The site on this Lachnoclostridium acyltransferase poses a mixed chemical problem. Its strands and loops set several acidic side chains beside exposed valines, small polar residues, an arginine and a lysine. A binder has to cover the greasy spots without burying charges that have no partner.

Target sequence: MKGNVVINNAYSGCVKIGFADISLFDKKYERCIWDNTGEIVFNRTASIGHGSRIFNEGDLELGDNFTITANTGVVCCKRISFGNNCLISWDCLIMDTDFHKIIDINGNRINDNKDIVIGDNVWIGCRNLILKGTVINNDTVIAAGSSLVNHVFDDSNIIIGKRNEILKKGITWRQ

Starting nanobody (VHH): QVQLQESGGGLVQPGGSLRLSCAASGTNLSLSYTGWYRQAPGKERELVASIRTFGRTKYAESVEGRFTISRDNVKNTLYLQMNSLKPEDTAMYYCRDETIESWGQGTQVTVSS

All structures and binding effects here are computed predictions, and none is a laboratory measurement. Numbering is sequential along each chain rather than by an antibody scheme. Each candidate makes one swap in the incumbent, meaning the best nanobody so far, and is compared with it.

## Candidate 1: L31T

L31T, in CDR1, is predicted to be severely damaging. Leu31 rests against the target's Val117, Val135 and Asn137, whereas the threonine version yields no reliable model of the complex. A shorter, more polar side chain probably covers the valines poorly. The starting design remains the incumbent.

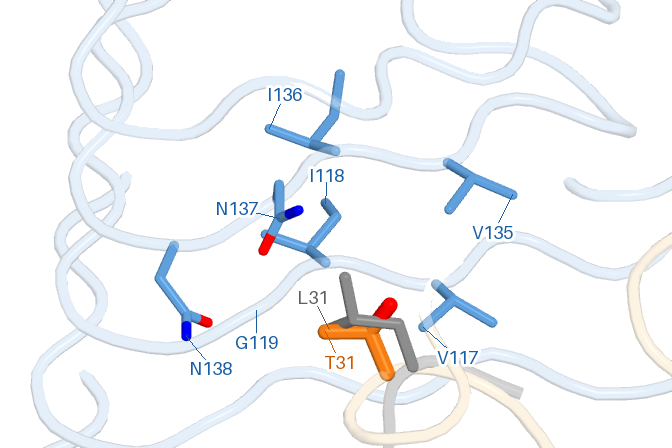
L31T is shown near Val117, Val135 and Asn137, with the old side chain gray, the new one orange and target residues blue. These views use one predicted model apiece and draw its polar contacts as dashes; only those that persist from model to model count as bonds in the text.

## Candidate 2: F54R

With F54R in CDR2, computed binding goes up. Phe54 lies across the target's Asn43, Glu61, Gly63, Phe82 and Gly83. Arginine gives up most of that packing, but forms salt bridges to Glu61 and Asp120 and a hydrogen bond to Asn84. This acidic, polar patch seems to suit a cation better than an aromatic ring. The swap is carried forward.

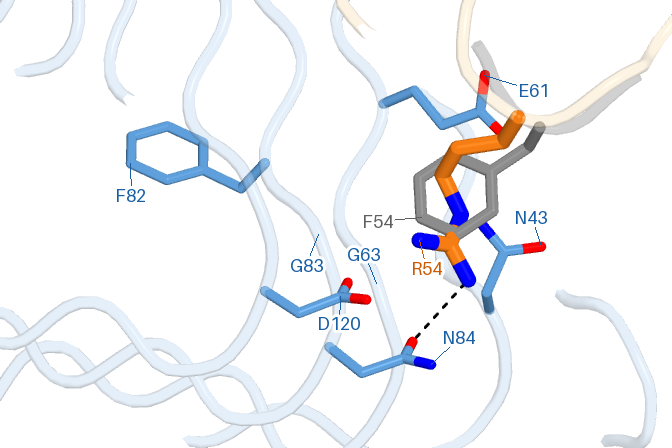
F54R is shown with target residues including Glu61, Asn84 and Asp120.

## Candidate 3: E98R

The CDR3 swap E98R is predicted to diminish binding sharply. Glu98 only grazes the target's Lys78, Arg79 and Asp115, yet with arginine the nanobody cannot be placed with confidence. Repulsion from the two basic residues is a plausible cause. Glu98 stays.

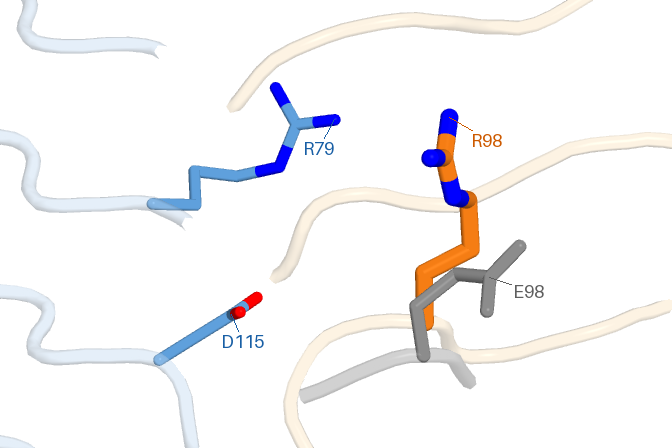
E98R appears beside the target's Arg79 and Asp115.

## Candidate 4: L31V

L31V, in CDR1, is far inferior by the score. Valine still touches the target's Val117, Val135 and Asn137. Elsewhere, binder Asn28 gains a hydrogen bond to Asn137, and binder Tyr33 loses its packing against Ser81. These modest changes hardly explain so large a drop, though together with the threonine result they suggest that a short, beta-branched residue fits badly. Leucine is kept.

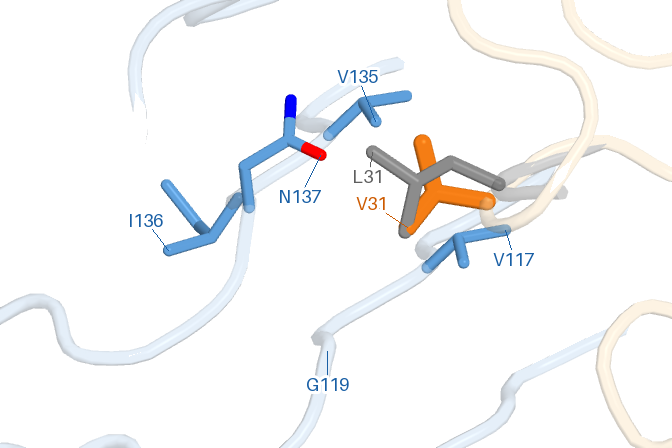
L31V is drawn with the target's Val117, Val135 and Asn137.

## Candidate 5: T99P

Computed binding goes down steeply with T99P in CDR3. Thr99 sits against the target's Asp115 and hydrogen-bonds to it through both backbone and side chain. Proline has neither an amide hydrogen nor a hydroxyl, which may be why no dependable complex emerges. The incumbent stands.

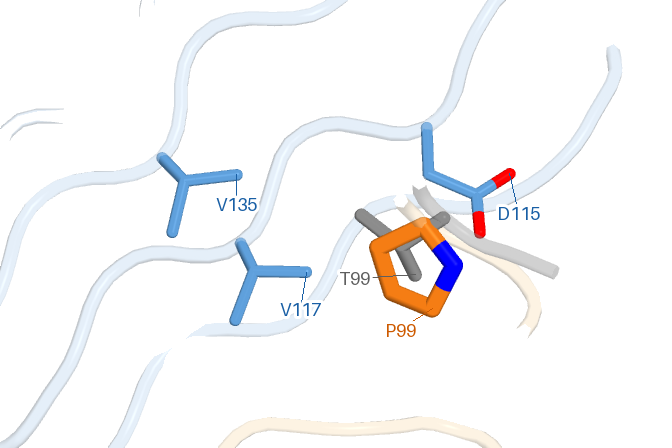
T99P is shown near the target's Asp115, Val117 and Val135.

## Candidate 6: T99L

At the same position, T99L is predicted to be highly damaging. The threonine's bonds to target Asp115 give way to an uncertain binding arrangement. Leucine keeps the backbone amide, so the missing hydroxyl or the extra bulk is the likelier problem. Thr99 is retained.

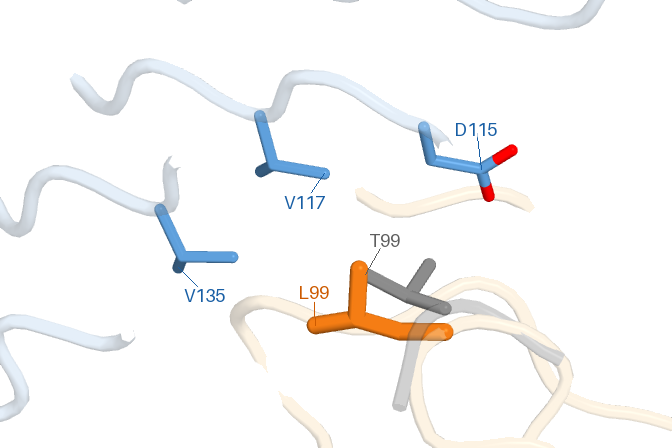
T99L appears with the target's Asp115, Val117 and Val135.

## Candidate 7: T53P

T53P, in CDR2, is predicted to boost binding. Proline loses the threonine's hydrogen bond to target Ser81 but still nestles against Ser81 and Val117. The binder's neighboring arginines rearrange: Arg54 gains contact with Gly63 and loses its bridge to Asp120, Arg56 adds a bridge to Glu61, and Arg52 loses one to Glu39.

These trades do not clearly explain the gain, but proline may stiffen the loop in a useful shape. The incumbent now carries T53P and F54R.

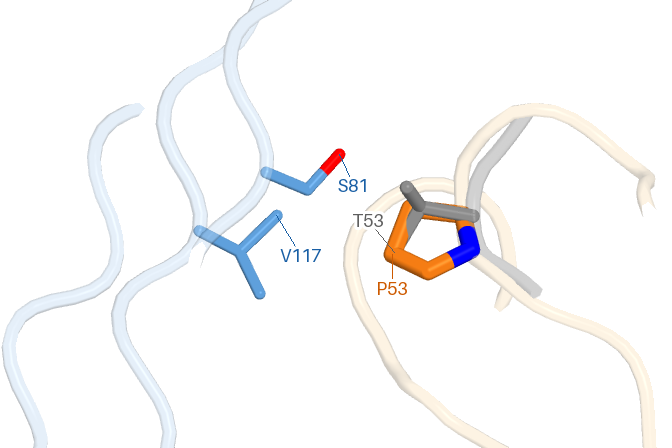
T53P is drawn beside the target's Ser81 and Val117.

## Candidate 8: Y33D

Y33D in CDR1 sends computed binding far down. Tyr33 spans the target's Arg79, Ser81, Asp115 and Val117. Aspartate forms a salt bridge with Arg79 but also brings its negative charge close to Asp115. Meanwhile, binder Leu31 comes off Val117 and Val135, and Pro53 off Ser81.

New hydrogen bonds from the binder's Thr27 backbone to Asp154 and from Asn28 to Asn137 apparently cannot repay the lost packing. Tyrosine stays.

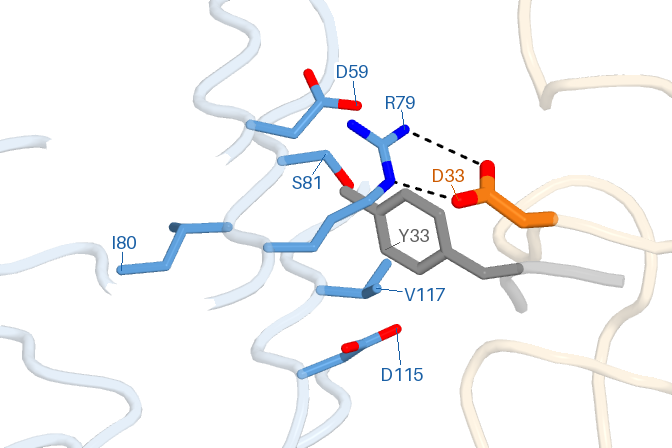
Y33D is shown among the target's Arg79, Ser81, Asp115 and Val117.

## Candidate 9: E98P

By the score, E98P in CDR3 is greatly inferior. In the current incumbent, Glu98 forms a salt bridge with target Arg79, which proline only brushes. Next door, binder Thr99 loses its hydrogen bond and packing with Asp115, so the cost probably reflects both the missing charge and a disturbed loop. The swap is dropped.

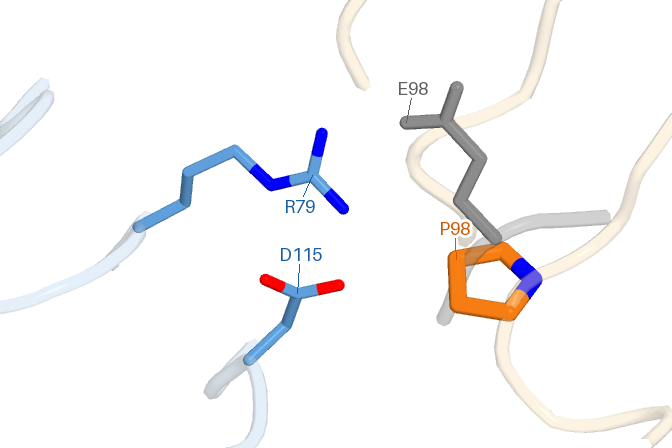
E98P appears with the target's Arg79 and Asp115.

## Candidate 10: T99D

The CDR3 swap T99D is predicted to diminish binding drastically. There is no trustworthy bound structure to inspect, but replacing a hydroxyl that bonds to target Asp115 with a carboxylate would be expected to cause repulsion. The incumbent is unchanged.

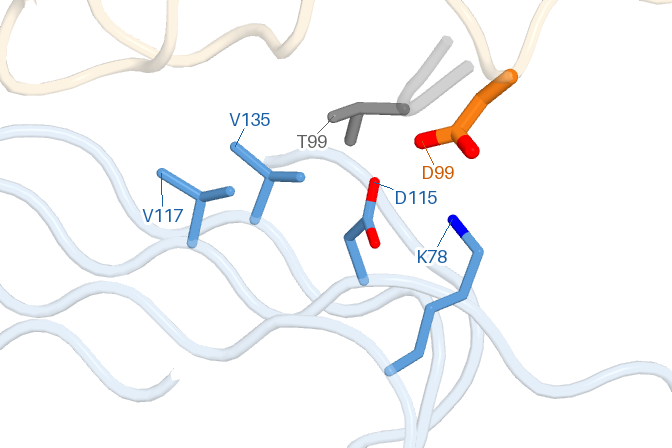
T99D is drawn near the target's Lys78, Asp115, Val117 and Val135.

## Candidate 11: N28M

N28M, in CDR1, is predicted to be tolerated, with little change either way. Asn28 makes only glancing contact with target Asn137, while methionine settles against it. This seemingly peripheral contact brings no clear benefit, and the swap is not adopted.

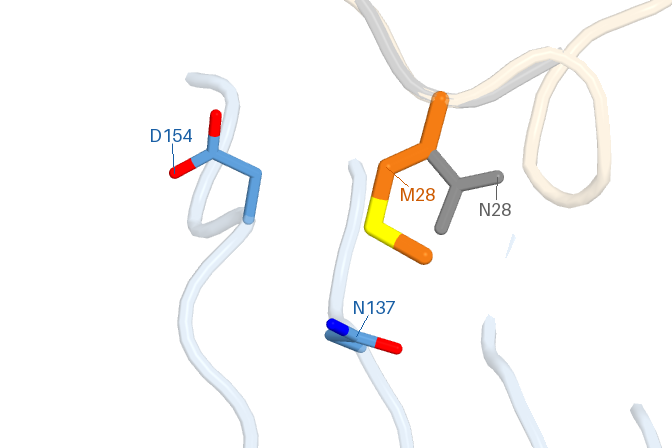
N28M is shown beside the target's Asn137 and Asp154.

## Candidate 12: E101A

Computed binding holds about level with E101A in CDR3. Glu101 scarcely reaches target Lys114, and alanine has no lasting contact, although binder Tyr33 gains a hydrogen bond to the Ser81 backbone. The charge looks dispensable, but the incumbent keeps it.

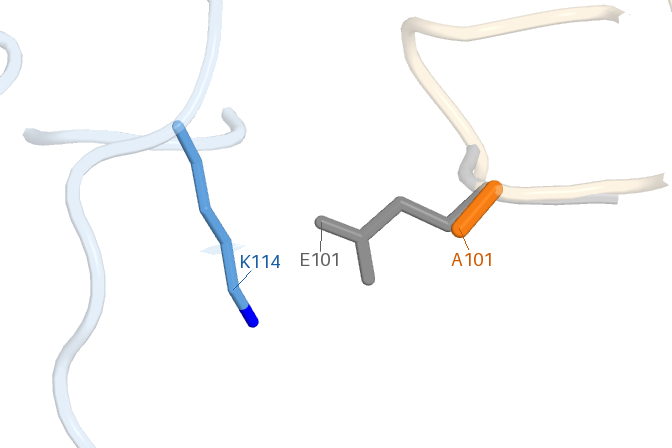
E101A appears near the target's Lys114.

## Candidate 13: L31F

L31F in CDR1 is roughly equal to the incumbent by the score. Phenylalanine retains the contacts with target Val117, Val135 and Asn137 and extends to Gly119 and Asn138. Given the threonine and valine results, the position seems to need a hydrophobe with at least leucine's reach, beyond which size adds little. Leu31 remains.

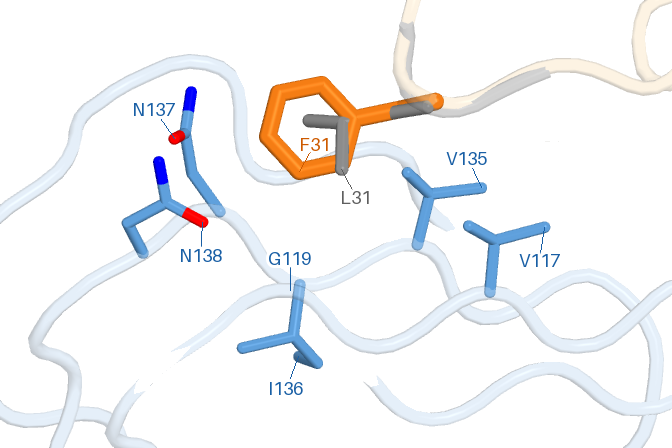
L31F is drawn with the target's Val117, Gly119, Val135, Asn137 and Asn138.

## Candidate 14: R54N

With R54N in CDR2, computed binding goes down. Asparagine hydrogen-bonds to target Glu61 and Ser81, but gives up arginine's salt bridge to Glu61, bond to Asn84 and contact with Gly63. Binder Arg52 picks up a bridge to Glu61, apparently without making up the difference. As with the phenylalanine comparison, a long cation seems preferable, and Arg54 stays.

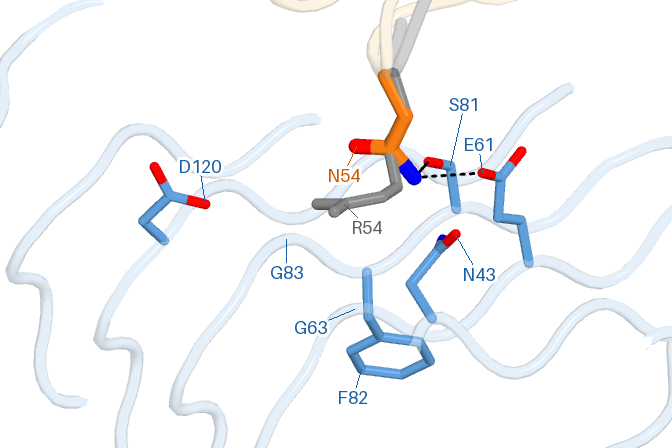
R54N is shown with target residues including Glu61, Gly63 and Ser81.

## Candidate 15: R56I

The CDR2 swap R56I is predicted to be tolerated, leaving binding about the same. Salt bridges to target Glu39 and Glu61 are exchanged for hydrophobic contact with Val41. Binder Arg52 takes over both acids, which may explain the even result. The incumbent retains Arg56.

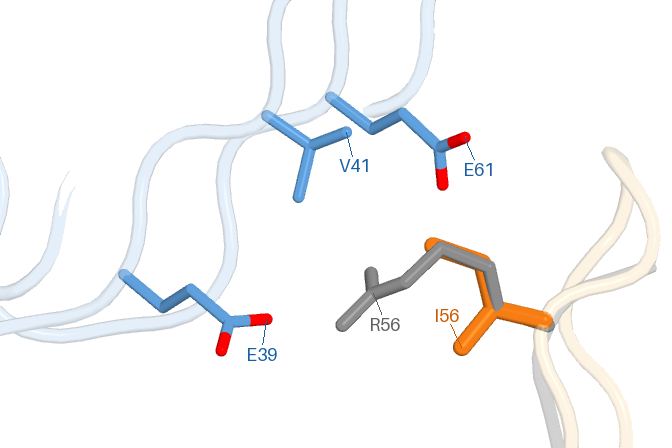
R56I appears beside the target's Glu39, Val41 and Glu61.

## Candidate 16: Y33R

Y33R, in CDR1, is predicted to be very damaging. Tyrosine's broad contact with target Arg79, Ser81, Asp115 and Val117 is replaced by no convincing bound arrangement. Arginine may repel Arg79, but since aspartate also fares badly, losing the ring is the simpler explanation. Tyr33 is kept.

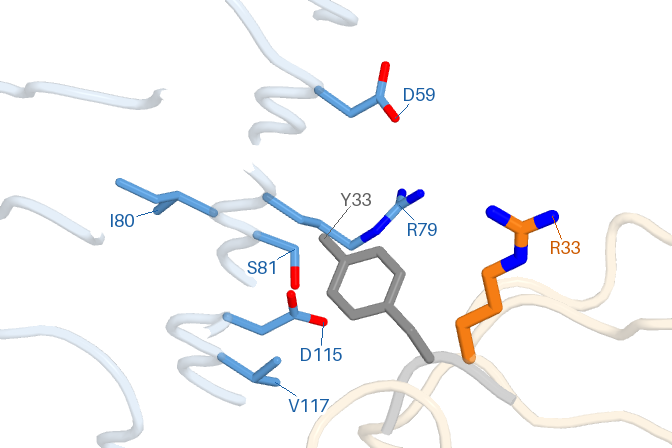
Y33R is drawn among the target's Arg79, Ser81, Asp115 and Val117.

## Candidate 17: T99Y

Computed binding goes down heavily with T99Y in CDR3. Tyrosine leaves target Asp115 to lie against Gly133 and Val152, hydrogen-bonding to the Gly133 backbone. Binder Lys58 gains a salt bridge to Glu39, and Tyr33 trades packing against Ser81 for a bond to its backbone. These additions seem unable to replace the Asp115 interaction, and the swap is discarded.

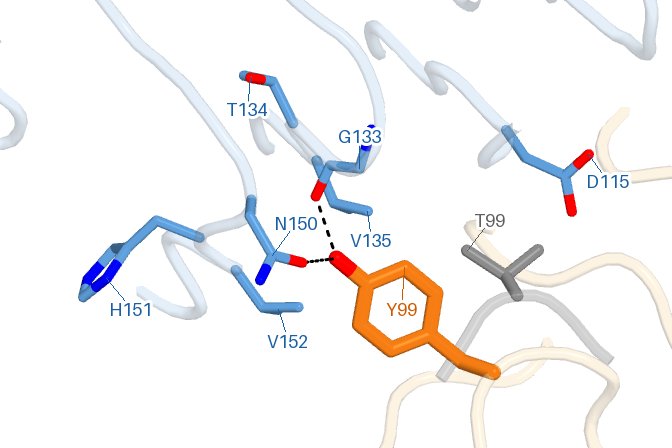
T99Y is shown with the target's Asp115, Gly133 and Val152.

## What the target asks of a binder

The best design overall is candidate 7, which combines T53P and F54R. It is far superior to the start by the score, and its interface is modelled with confidence.

Final nanobody: QVQLQESGGGLVQPGGSLRLSCAASGTNLSLSYTGWYRQAPGKERELVASIRPRGRTKYAESVEGRFTISRDNVKNTLYLQMNSLKPEDTAMYYCRDETIESWGQGTQVTVSS

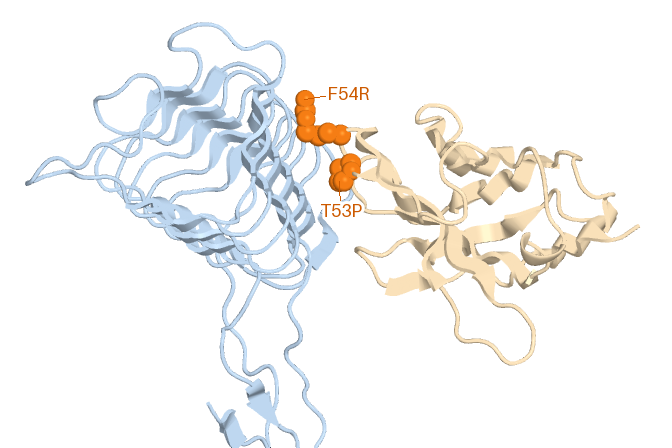
The final complex shows the target in pale blue, the binder in pale orange, and the side chains changed by T53P and F54R as orange spheres.

In the binder's CDR1, the predictions favor leucine or phenylalanine at 31, covering target Val117 and Val135, and tyrosine at 33. In CDR2 they favor proline at 53 and arginine at 54, with nearby positive charge facing the target's Glu39, Asp59 and Glu61. In CDR3 they favor glutamate at 98 for target Arg79 and threonine at 99 for target Asp115. Binder positions 28, 56 and 101 look more forgiving, though each is tested with only one swap.

The predictions argue against short, beta-branched residues at 31, either charge at 33, asparagine at 54, arginine or proline at 98, and every replacement tried at 99. New contacts elsewhere do not appear to compensate for disturbing these core interactions.